Nanobody design against an HSR domain-containing protein

The target was an HSR domain-containing protein from Eutheria: MFSIGQNKKISHEALLNHFKENKVEIANAITKPFPFLESLRDRSFITEDIYNKSQEAHRNLIPVEKVAYDVLCCLEKTFDRSLLQVLFSRVHLKEYPALIHSDKKLAPHKESRSHKNPPSTEARPACGRARQ

The starting nanobody, numbered sequentially along its chain, was: QVQLVESGGGLVQAGGSLRLSCAASGFTDDILEMGWYRQAPGKEREFVAAISVDGGSTYYADSVKGRFTISRDNAKNTVYLQMNSLKPEDTAVYYCAVYSLDLSRGPFVHVYWGQGTQVTVSS

Computed backbone of the complex, before any changes:
Amino acid sequence: MFSIGQNKKISHEALLNHFKENKVEIANAITKPFPFLESLRDRSFITEDIYNKSQEAHRNLIPVEKVAYDVLCCLEKTFDRSLLQVLFSRVHLKEYPALIHSDKKLAPHKESRSHKNPPSTEARPACGRARQ
Amino acid sequence: QVQLVESGGGLVQAGGSLRLSCAASGFTDDILEMGWYRQAPGKEREFVAAISVDGGSTYYADSVKGRFTISRDNAKNTVYLQMNSLKPEDTAVYYCAVYSLDLSRGPFVHVYWGQGTQVTVSS
């Protein structure tokens, strides 16, 4: 007899891979530093040093989305499911509504768009090169 | 396939009570939060109450705090809204909302909406 849990939870590896693949999309939703930086620091996902460096980068005119992306790269190294609960907390979803995807929009007028993505060309991995 | 089945709406006198329920099924990804929104005629949809699936934390709009109670049945993925001391301004269509991870589509969180259930509070 097996003890089978009624488990439909997504595996850690699937969550981590999805997080890795979507860091740019998450970062693009982070349109201002508060509450993103503060909630991560207050919950000990980033250190005070990372917090201060991120605030300084923003003061030095690095776009907030790029600052957020760099923070997400750091968080990837210690990824677990609890990070997603903070990233997708109610406070963040209120301030960063682009983190929410809804099917509710008028479909475009009956055109079909079959396509894969183009280009073919000079896509380069942003994170995998410049790791420290 | 995802389904949200709402029930419990109706007509009630001011000061009365109603209990809404919403049963969620067919989710293959983690549910993060379940809750209720409402929309009165000519107004935007507004937040009413929510419950976090993982910690059980509850959140309420100021206009309903102290009168409405949200709760969740862990075994059934069902959320309830107990509405007490109802006022005519609570008249609206109430929508169940479920926020879930969605690994198959771009951003990480997808919101699902029920069809809505009418609540009418007469004076």
């Amino acid at each position: 007899m097996f003890s089978i849990g009624q488990n439909k939870k997504i595996s850690h590896e699937a969550l981590l891979n999805h997080f890795k693949e979507n860091k740019v999309e998450i970062a693009n939703a982070i349109t201002k530093p508060f509450p993103f930086l503060e909630s991560l620091r207050d919950r000990s996902f980033i250190t005070e040093d990372i917090y201060n460096k991120s605030q300084e980068a923003h003061r030095n005119l690095i776009p907030v989305e790029k600052v957020a992306y760099d923070v997400l790269c750091c968080l990837e190294k210690t990824f677990d499911r609890s990070l997603l609960q903070v990233l997708f907390s109610r406070v963040h979803l209120k301030e960063y509504p682009a983190l929410i995807h809804s099917d509710k929009k008028l479909a475009p007028h009956k055109e079909s768009r079959s396509h894969k993505n183009p280009p073919s060309t000079e896509a380069r991995p942003a994170c995998g090169r410049a790791r420290q | 396939q995802v389904q949200l089945v709402e029930s419990g709406g109706g007509l009630v006198q001011a000061g009365g009570s109603l209990r809404l329920s919403c049963a969620a099924s067919g989710f293959t990804d983690d549910i993060l939060e379940m809750g209720w929104y409402r929309q009165a005629p000519g107004k935007e949809r507004e937040f009413v109450a929510a419950i976090s699936v993982d910690g059980g934390s509850t959140y309420y709009a100021d206009s309903v705090k102290g009168r409405f109670t949200i709760s969740r049945d862990n075994a059934k993925n069902t959320v309830y809204l107990q509405m007490n001391s109802l006022k005519p301004e609570d008249t609206a269509v109430y929508y169940c909302a479920v926020y879930s991870l969605d690994l198959s589509r771009g951003p990480f969180v997808h919101v699902y909406w029920g069809q809505g259930t009418q609540v009418t509070v007469s004076s």

All structures and outcomes here were computed from models of the binding interface, not measured.

1. The first step combined D54→G + Y59→L + L103→P. In the starting binder, D54 touched target Q85, Y59 lay against target R90, and L103 met target I10 and H18, with a backbone hydrogen bond to the latter. The combination was predicted to weaken binding greatly. No reliable binding arrangement emerged. Proline may have distorted CDR3, but the three changes could not be judged separately.

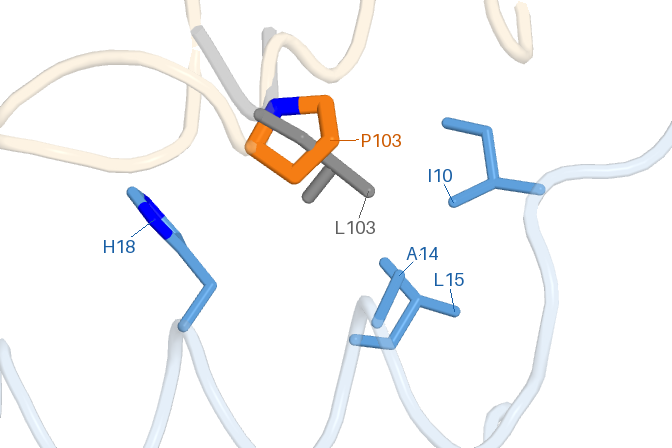
L103→P is shown beside target I10, A14, L15 and H18, with the old side chain gray, the new one orange and target residues blue. Throughout, dashed lines are the polar contacts of just the one model drawn; some don't hold up in repeat predictions, and the text doesn't count them.

2. F108→W enlarged a CDR3 ring that touched target H18, F19 and F88. The predicted effect was neutral, and the start remained the running best. Tryptophan kept those neighbors and also reached target N22 and I26, suggesting that there was room for more bulk but little reward for it.

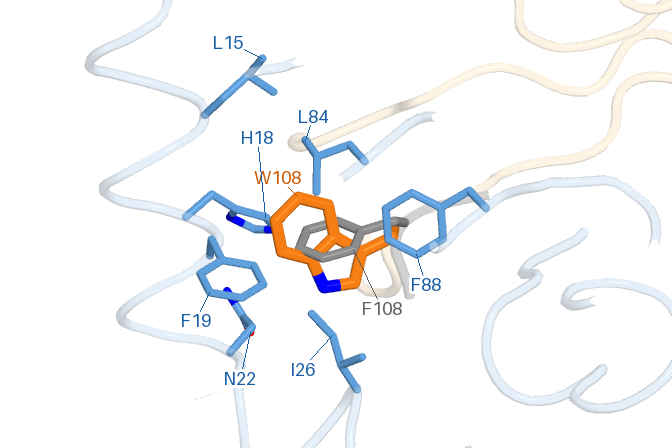
F108→W is shown among target H18, F19, N22, I26 and F88.

3. V109→F replaced a CDR3 valine that rested against target F88 and L93 and shared a backbone hydrogen bond with target H101. The variant was a poorer predicted binder. Phenylalanine touched target F2, I4, F88 and I100 but lost that bond, and the binder moved, breaking the salt bridge from its D30 to target R81. The ring was probably too large for the valine's site.

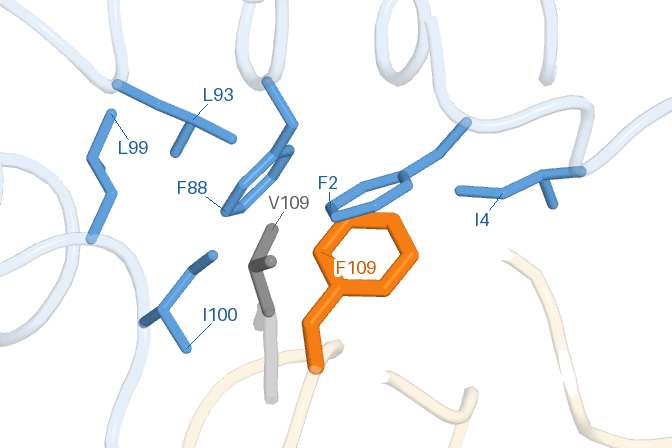
V109→F is shown with target F2, I4, F88, L93 and I100.

4. F108→H put a smaller, more polar ring where phenylalanine had met target H18, F19 and F88. The calculation disfavored it. In the repositioned complex, histidine hydrogen-bonded to target E25 and touched target L99 and H101, while binder V111 lost its backbone bond to H101. The new polar contact apparently did not repay what was lost.

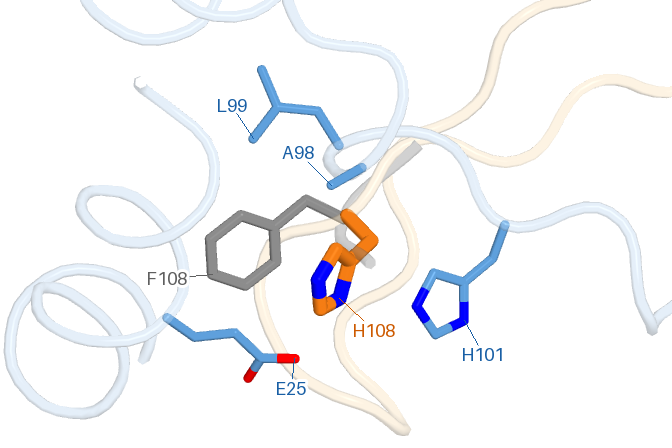
F108→H is shown near target E25, L99 and H101, with the old binder overlaid on the new pose.

5. Y59→F removed the hydroxyl from a CDR2 ring lying against target R90. The change was predicted to be harmless but brought no gain and was not kept. Phenylalanine held the same contact, suggesting that the hydroxyl contributed little.

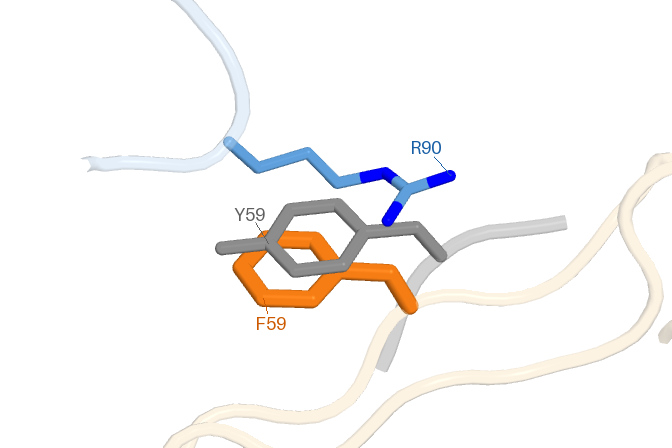
Y59→F is shown beside target R90.

6. This step made G55→D + P107→L + V109→P. Binder G55 had no consistent partner, P107 touched target H101, and V109 met target F88 and L93 and bonded to the H101 backbone. The predicted effect was negative. L107 reached target H18, F19 and L84, P109 retained the valine's contacts, and D55 found no steady partner. However, the binder moved, and its V111 lost hold of target I100 and H101. That loss may have mattered, though no single change could be blamed.

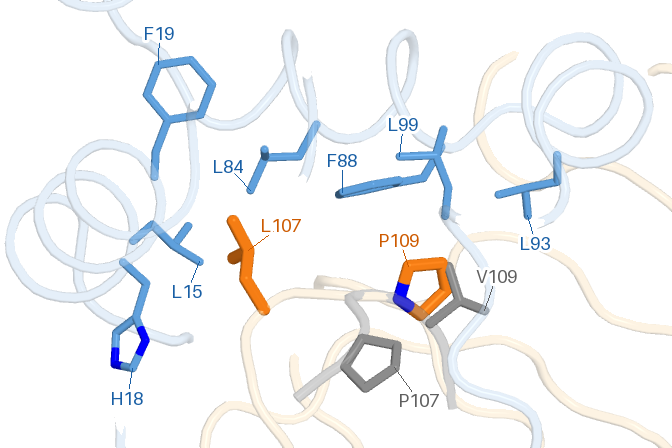
P107→L + V109→P is shown with target H18, F19, L84, F88 and L93, the old binder overlaid on the new pose.

7. H110→Y altered a CDR3 residue touching target H101 and S102. It was predicted to weaken binding. Tyrosine kept only the H101 contact, and binder V111 slipped away from target I100. The larger ring may have displaced this stretch of the loop.

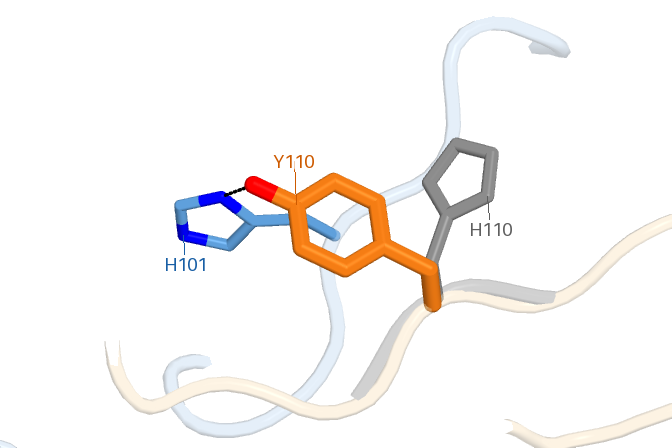
H110→Y is shown beside target H101, with the old binder overlaid on the new pose.

8. L103→Q placed a flexible amide where leucine had touched target I10 and H18. The change was predicted to be harmful, leaving the start as the running best. Glutamine kept both neighbors but lost the backbone hydrogen bond to H18. A long polar side chain may have been a poor match for the nonpolar I10.

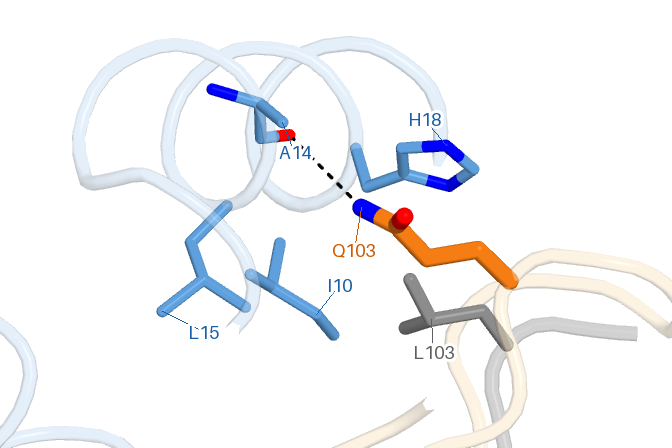
L103→Q is shown with target I10, A14, L15 and H18.

9. V109→M lengthened the side chain lying against target F88 and L93, at a position also bonded to the target H101 backbone. The calculation disfavored it. The complex could not be modelled with confidence, so contacts offered no explanation, although the result fitted the size limit suggested by step 3.

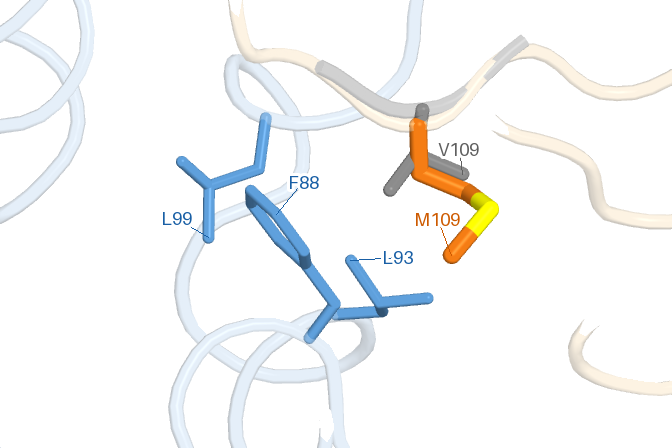
V109→M is shown near target F88, L93 and L99, with the variant overlaid on the earlier design's pose.

10. L103→T substituted a short, branched residue for the leucine beside target I10 and H18. It was predicted to strengthen binding greatly, and the variant became the running best. Threonine kept both neighbors and, like glutamine, lost the backbone bond, so local contacts did not explain the gain. The binder settled differently, with its L32 reaching target Q85 and its Y99 and V111 leaving target I100. The compact side chain may have allowed a better overall fit.

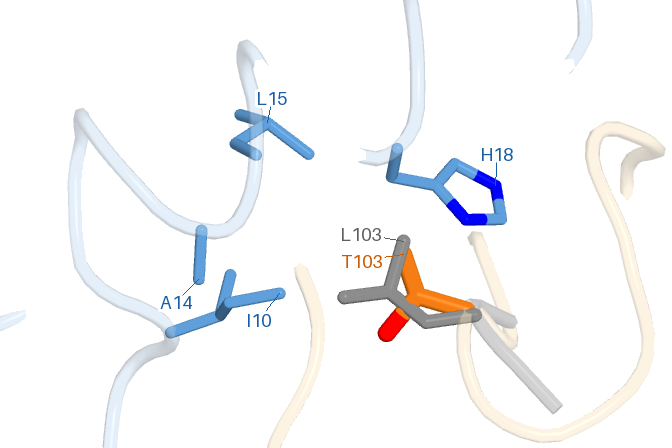
L103→T is shown with target I10, A14, L15 and H18.

11. P107→F was made in the T103 design, where the proline touched target N22 and I26. The variant was a better predicted binder and became the running best. Phenylalanine kept those contacts and added target L15, H18, F19, L84 and F88 as the binder adjusted. Filling this largely hydrophobic patch between helices probably outweighed the loss of a backbone bond from binder G106 to target H18.

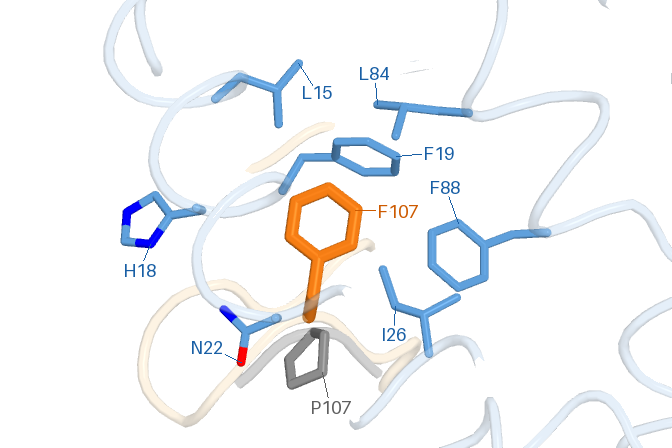
P107→F is shown among target L15, H18, F19, N22, I26, L84 and F88.

12. Next came F27→W + T28→Y + F107→L. In CDR1, F27 had no regular partner and T28 shared a backbone bond with target I10, while F107 filled the patch just described. The predicted effect was positive, and all three changes were carried forward. W27 only grazed target K8 and K9, whereas Y28 lay along K8, K9 and I10 and kept the backbone bond. L107 still met target H18, F19, N22, L84 and F88, and binder G106 regained its bond to H18. Either loop could have supplied the gain.

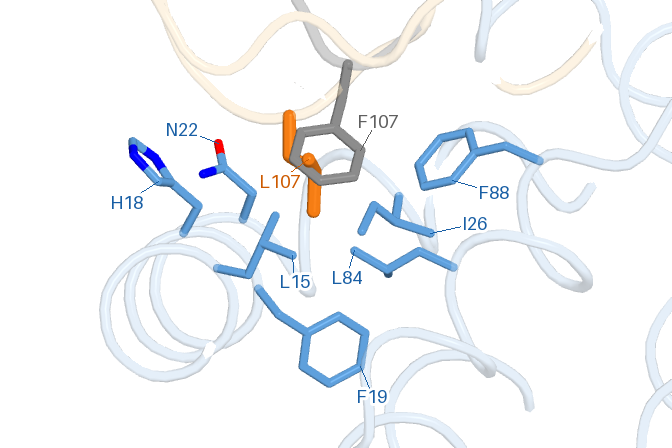
F107→L is shown among target H18, F19, N22, L84 and F88.

13. Y28→F + D30→Y + L32→V reworked CDR1, where Y28 lay along target K8 to I10, D30 formed a salt bridge with target R81, and L32 touched target Q85 and F88. The set was predicted to weaken binding and was dropped. F28 touched only target Q6, V32 only Q85, and Y30 hydrogen-bonded to Q85 and the R81 backbone. Those bonds apparently could not offset the combined loss of the charge pair and other contacts.

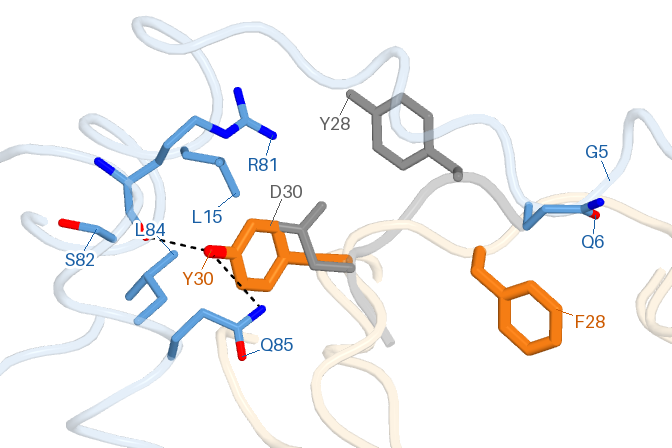
Y28→F + D30→Y is shown with target Q6, R81, L84 and Q85.

14. D30→Q on its own removed the charge that paired with target R81. The calculation strongly disfavored it, and D30 stayed. Glutamine still hydrogen-bonded to R81, but the binder moved and its Y28 lost target K9 and I10, backbone bond included. The salt bridge probably helped hold CDR1 in position.

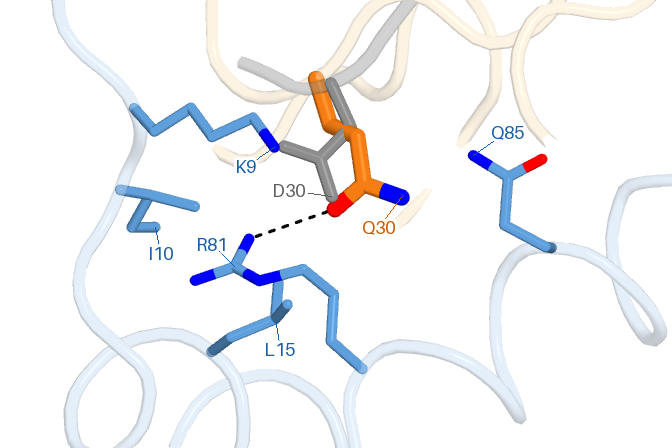
D30→Q is shown with target K9, I10, R81 and Q85.

15. E33→W replaced the CDR1 acid that formed a salt bridge with target R90. The variant was a far poorer predicted binder and was not kept. Tryptophan lay against R90 without balancing its charge, while binder Y28 lost packing against target K9 and I10 and binder G106 lost its bond to target H18. Lost charge, added bulk or both may have unsettled the wider interface.

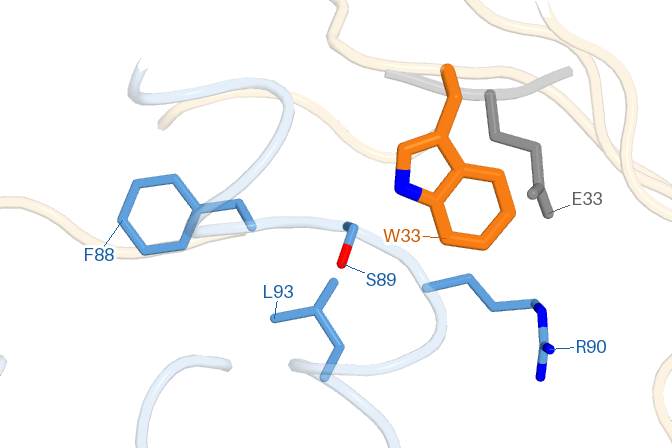
E33→W is shown with target F88, S89, R90 and L93.

The overall best design came from step 12 and carried F27→W + T28→Y + L103→T + P107→L. It was a far better predicted binder than the start, with a confidently modelled interface. Its sequence was: QVQLVESGGGLVQAGGSLRLSCAASGWYDDILEMGWYRQAPGKEREFVAAISVDGGSTYYADSVKGRFTISRDNAKNTVYLQMNSLKPEDTAVYYCAVYSLDTSRGLFVHVYWGQGTQVTVSS

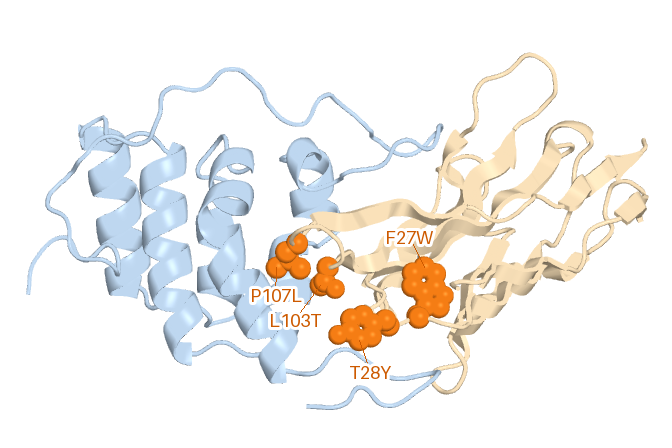
The whole final complex is shown with the target pale blue, the binder pale orange and the side chains that differ from the start as orange spheres.

Against this target, the predictions favored acidic residues at binder positions 30 and 33, paired with target R81 and R90, alongside a hydrophobic center where binder L32, L101, L107 and V109 gathered around target F88. At binder 103, beside target I10 and H18, they strongly preferred compact threonine to leucine. With T103 present, they favored a sizable hydrophobic residue at 107 reaching target F19, L84 and F88. Phenylalanine helped as a single change, whereas leucine appeared only in combinations, one favored and one not. Binder Y28, along target K8 to I10, was likewise supported only as part of a group. Aromatic swaps to F59 or W108 were tolerated in the starting binder without benefit.

The predictions argued against replacing either acid with a neutral residue, even one that kept touching the arginine. In the starting binder they also disfavored enlarging V109, or placing glutamine at 103, histidine at 108 or tyrosine at 110.